# Designing a minibinder for a DUF3800 protein

Our target is a DUF3800 domain-containing protein from Pseudonocardiaceae.

Target sequence: MSLHAFVDESRRRDTYFLAAAVIDPGEVAVLRKLLRGLLFAGQRELHFKKEKPERRKAVLSKLVECGPVVHVYQRDCADSEERARQACLVRMLDDLLDMRLRRLVLDSREERNLHDAQTIRAALGKRPSHSEVVYEHMVSTQEQLLWIADVAAWCAGAGGDWARRVRPLIAKTVVLPDWP

Starting binder: MSERSRELLRRVDEGLRNGMTIAELEELMDEVREAPPDTPGSYEAFERAQKALLKLRRERRRAA

Here is the predicted structure of the unmutated complex.
């Protein structure tokens, strides 16, 4: 059994959040269709953080009904957002490779795609049996499953009622560093 | 897979066989979330509990 992961981020003040939607390949097409169905006329992608609260609640309710699984990683980023991202990505990759990750899709940011690629290659090199993982950077208009990760990362960062509403999707949250 | 993850999976499977309520499944999912990370085991336990919960919620909506 292989898994696909779709990864996006959020930042709230001095905390960085990296979220992975962990998806059975057999469910990818169904979930893409559902996500496109959430768009208003004329939208090409979900702008979750720009939506009104009632719309956000409706989107979350629909996602919870469908039940994709999400993992969240977070780290203090007051000194460096990029270091926080890379630390979260390393830990996330270790976890996903244990789960037989086959395909990894990250939200594309040109200025950091090289660092992501270096991190991924290093993690794969340590695990020759998993070196067949396909990874790619995509923009959210190209891959609707990235919206699940965006929503989860944003809600985790917002906290309070938003974190409670997304909780049914969250299988785990890892706060880094996770050693004393 | 850790012994804790095996125990959580066993409890999910046993609970589903014996009939868990929505509230009981929600509590089990919280317990899975709070367990130390064992990614294959945690994912599997959570996924099974989540699918069962969604099924029960759909059944409740149809009955209402």

Every structure and outcome here comes from a prediction model, and none has been measured in the lab.

## 1. F46->Y

We begin in the binder's third helix, where F46 rests against target residues V69, L169, I170 and A171. Adding a hydroxyl with F46->Y is predicted to impair binding severely. The model cannot place this candidate reliably, so we have no new contacts to explain why.

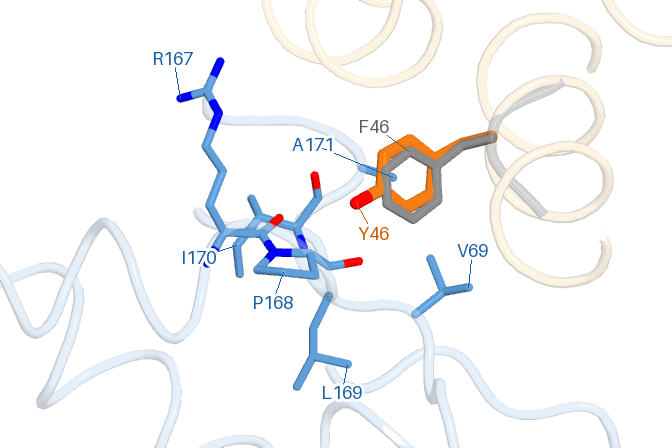
F46->Y overlaid on the earlier pose near V69 and L169, with the old side chain gray, the new one orange and target residues blue. These views use one predicted model apiece and draw its polar contacts as dashes; a bond that most other predictions lack is treated as absent in the text.

## 2. Q50->Y

One turn along, Q50 touches the target's G67 and hydrogen-bonds to the backbone at P68 and P168. With Q50->Y, the predicted effect is strongly negative. Again the placement is uncertain. Losing the amide's bonds may matter, but we cannot see that directly.

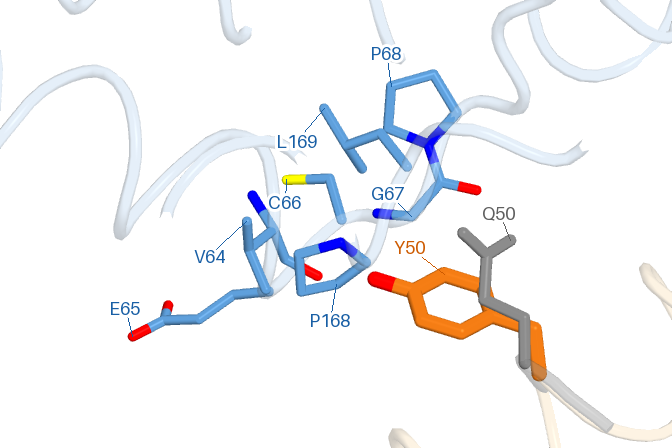
Q50->Y overlaid on the earlier pose, by target G67, P68 and P168.

## 3. E44->L

Next is E44->L, on the same helix, replacing a glutamate with no consistent target contact. This candidate is predicted to bind better, and we carry it forward. Leucine settles against the target's M1, plausibly adding a useful hydrophobic contact. Binder Y43 also gains a hydrogen bond to the backbone of target V22, while binder E47 now touches V69 and lies near the like-charged E27.

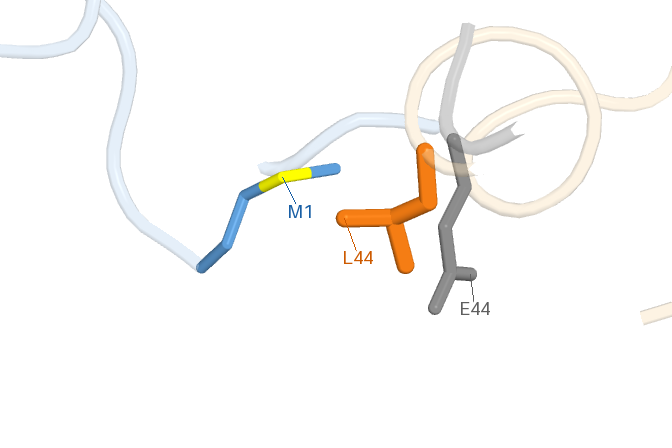
E44->L beside target M1.

## 4. K51->N

K51, also on helix 3, forms a salt bridge with the target's E27. The change K51->N leaves us far inferior by the score. No dependable pose emerges, though a short, neutral side chain would presumably give up that charge pairing.

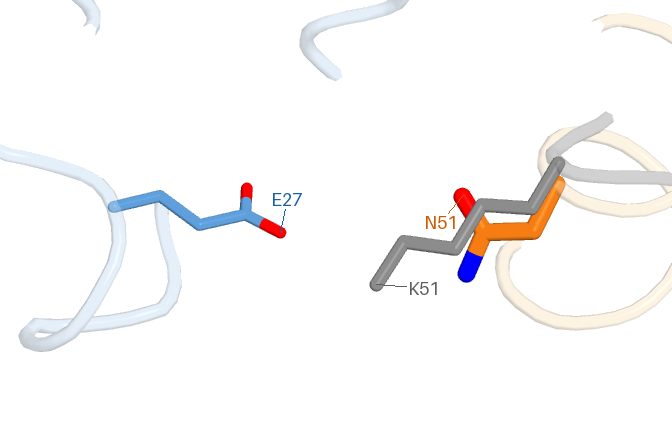
K51->N overlaid on the earlier pose, near target E27.

## 5. E47->R

Now take E47, the helix 3 glutamate lying against target V69 and close to E27. E47->R is predicted to improve binding, and joins L44 in the best design so far. Arginine makes a salt bridge with E27 and a hydrogen bond to the target backbone at G67. The likely benefit is that repulsion has become attraction.

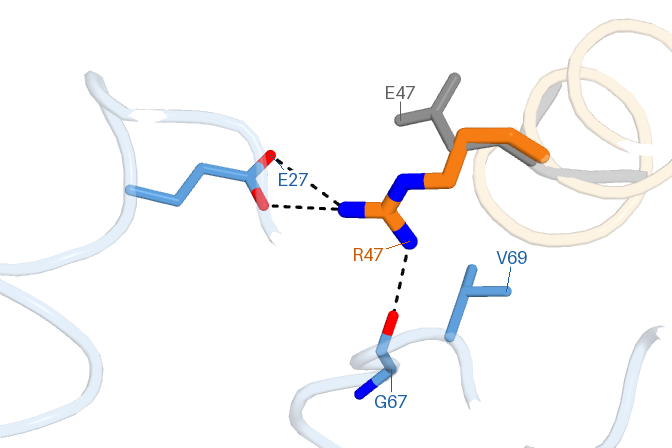
E47->R with target E27, G67 and V69.

## 6. F46->Y

We return to F46->Y, now with L44 and R47 present and the phenylalanine still against target V69 and L169 through A171. This time predicted binding is essentially unchanged, and we keep F46. Tyrosine hydrogen-bonds to the target backbone at R167, P168 and I170, but stops packing against V69 and L169. The gains may offset the losses. Notice that the same change can fare differently in a different background.

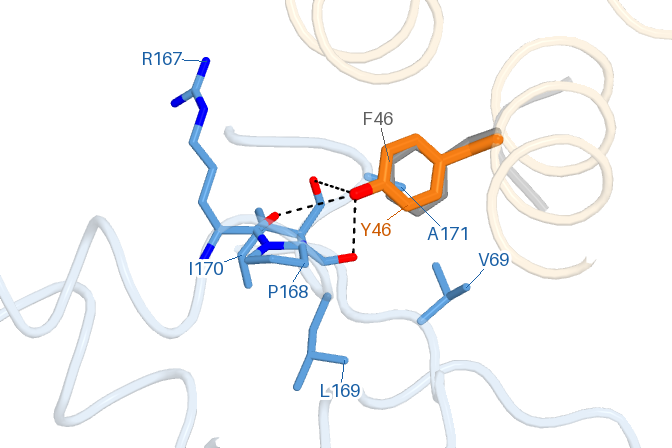
F46->Y among target V69 and R167 through A171.

## 7. Q50->Y

What about Q50->Y in this background? The glutamine here bonds to the target backbone at G67, P68 and P168. The candidate is about level by the score, so Q50 stays. The ring lies against G67, P168 and L169, and the tyrosine bonds to the backbone of V64, perhaps making up for the amide's lost bonds.

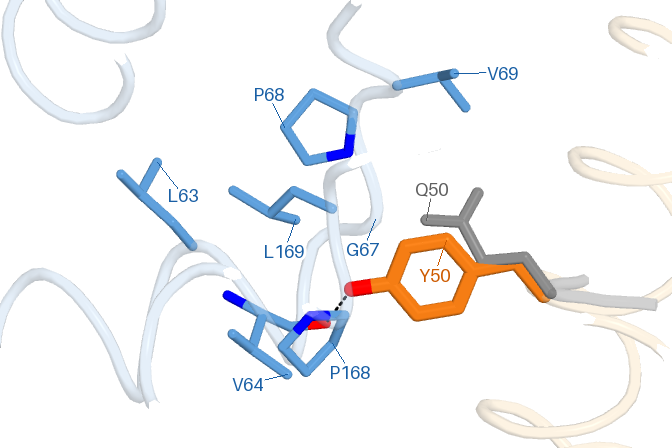
Q50->Y near target V64, G67, P168 and L169.

## 8. F46->K

F46->K puts a flexible, charged side chain where the ring meets target V69, L169, I170 and A171. The candidate is predicted to bind much worse. The model finds no convincing arrangement, but a charge probably suits this nonpolar patch poorly.

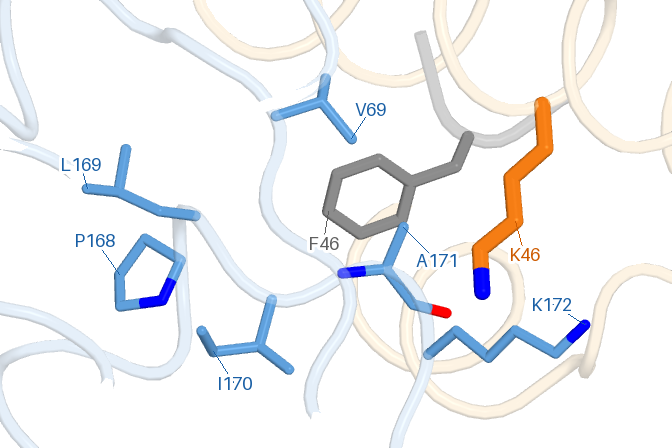
F46->K overlaid on the earlier pose, by target V69 and L169 through A171.

## 9. L54->I

Farther down helix 3, L54 leans on the target's E65. With L54->I, the predicted effect is negligible, and leucine remains. Isoleucine touches the same residue, which suggests that the branching matters little here.

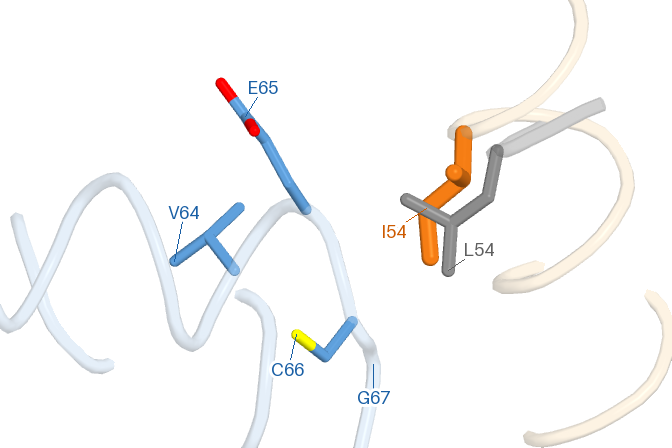
L54->I beside target E65.

## 10. R47->L

R47 pairs with the target's E27 and bonds to the backbone of G67. R47->L is predicted to impair binding sharply, and yields no trustworthy pose. Leucine can make neither interaction. So the arginine's value probably lies in its positive, hydrogen-bonding tip, beyond simply removing the original negative charge.

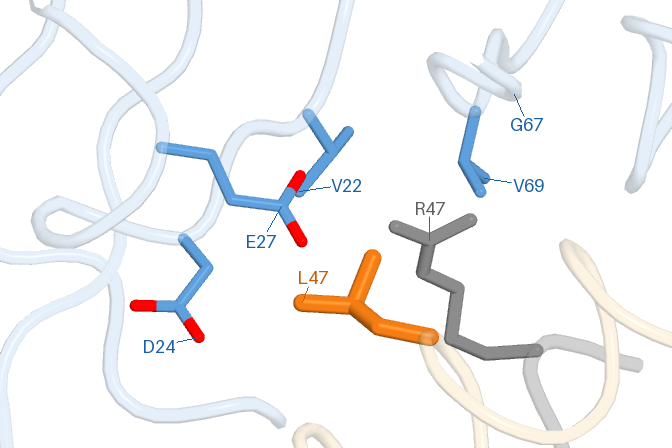
R47->L near target E27, G67 and V69.

## 11. T39->R

We move to the loop before helix 3, where T39 hydrogen-bonds to target D95 and K172 and touches M99. The T39->R candidate is inferior by the score. Arginine does form salt bridges with D95 and D98, but it also approaches the target's R91 and K172, and binder P40 loses contact with D98. In this patch of mixed charge, repulsion may outweigh the new pairings.

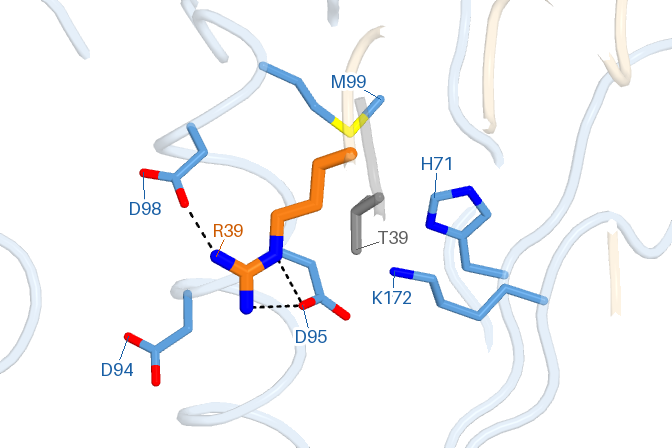
T39->R among target D95, D98, M99 and K172.

## 12. Q50->H

Back at Q50, with its bonds to the target backbone at G67, P68 and P168, we try Q50->H. The predicted effect is heavily negative. Histidine touches G67 and P168 but keeps only the bond to P168, and binder T39 loses contacts with target D95, M99 and K172. This ring may be too short to find the alternative bond that tyrosine made in the same background.

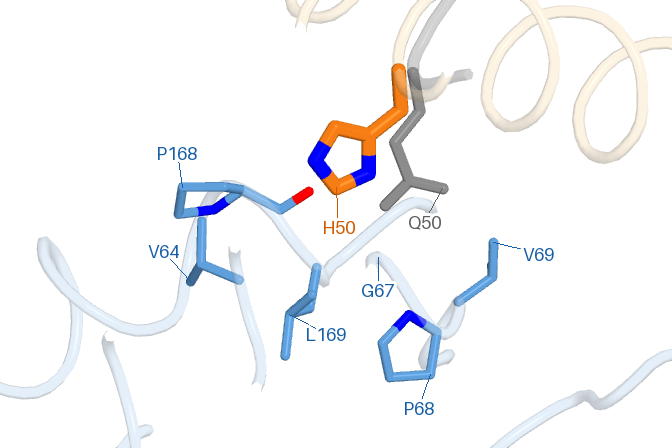
Q50->H with target G67, P68 and P168.

## 13. L54->P

L54->P replaces the leucine resting on target E65 with a residue that tends to disrupt helices. The candidate is superior by the score and becomes the best design so far. Proline only grazes V64 and E65, so its own contacts do not explain the gain. The distant loop shifts, though: binder P37 now meets target D95 and M99, while T39 lets go of D95 and K172. Perhaps the altered helix seats the binder differently.

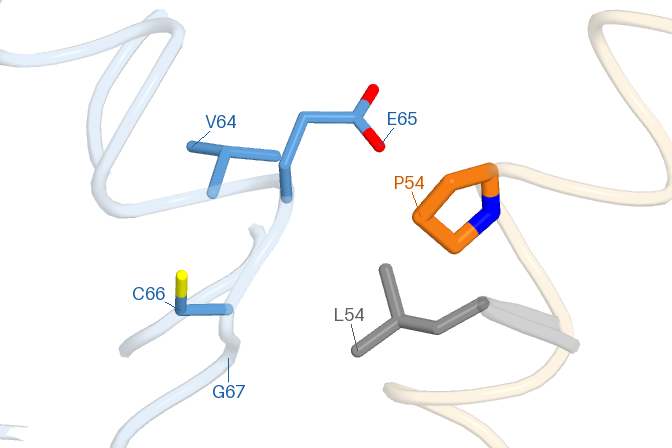
L54->P near target V64 and E65.

## 14. Y43->W

Y43, early in helix 3, nestles among target M1, L3, V22, V69 and M99, and bonds to the backbone at V22 and D24. Y43->W is predicted to bind worse. Tryptophan adds packing against I23 and D24 but loses the D24 hydrogen bond, and binder T39 comes away from M1 and L3. The larger ring may crowd the loop out.

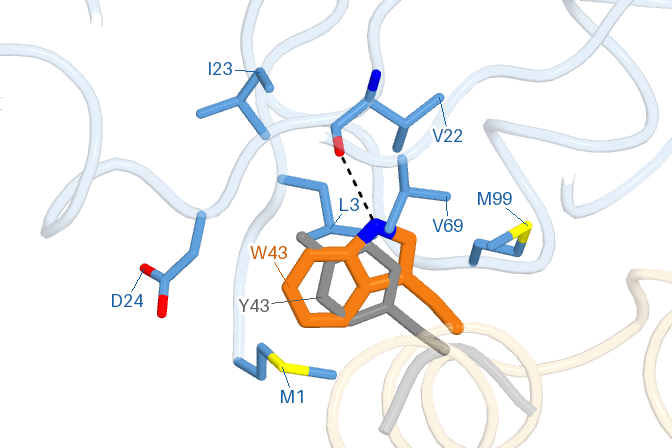
Y43->W among target M1, L3, V22, D24, V69 and M99.

## 15. F46->Y

With P54 in place, F46 still lies against target V69 and L169 through A171, and we revisit F46->Y. It is predicted to impair binding greatly. Tyrosine makes the same trade as in candidate 6, but now binder Y43 and R47 lose their bonds to the target backbone at V22 and C66, and T39 leaves L3. Whether the hydroxyl is tolerated seems to depend on how the neighbors sit.

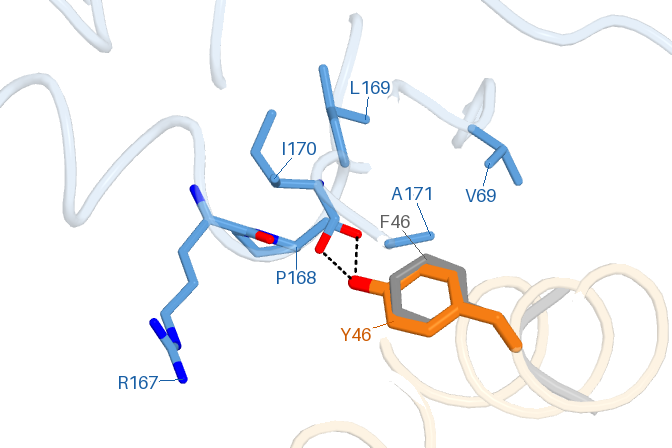
F46->Y with target V69 and R167 through A171.

## What this target wants

The best design overall is candidate 13, carrying E44->L + E47->R + L54->P. It is far superior to the start by the score, and the model is confident of its interface.

Final binder: MSERSRELLRRVDEGLRNGMTIAELEELMDEVREAPPDTPGSYLAFRRAQKALPKLRRERRRAA

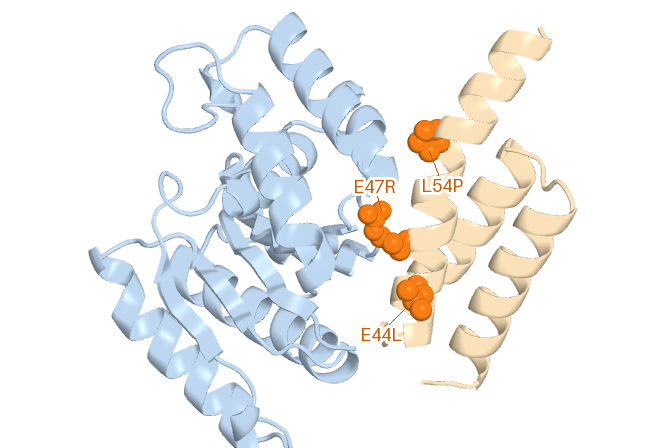
The final complex, with the target pale blue, the binder pale orange and the changed side chains as orange spheres.

The predictions favor a binder whose third helix carries the interface. They prefer tyrosine at 43, combining packing with backbone hydrogen bonds, leucine at 44 against target M1, and phenylalanine at 46 on the patch around target V69 and I170. Facing the target's E27, they favor arginine at 47 and, where tested, lysine at 51. Glutamine at 50 suits the exposed target backbone, and proline at 54 is favored for reasons that remain unclear.

Binder D30 and R33 engage target R167, and binder R58 pairs with target E65, though none of these was varied.

The predictions argue against lysine at 46, arginine at 39, tryptophan at 43, histidine at 50, and giving up the positive charges near target E27. Tyrosine at 46 or 50 at best breaks even.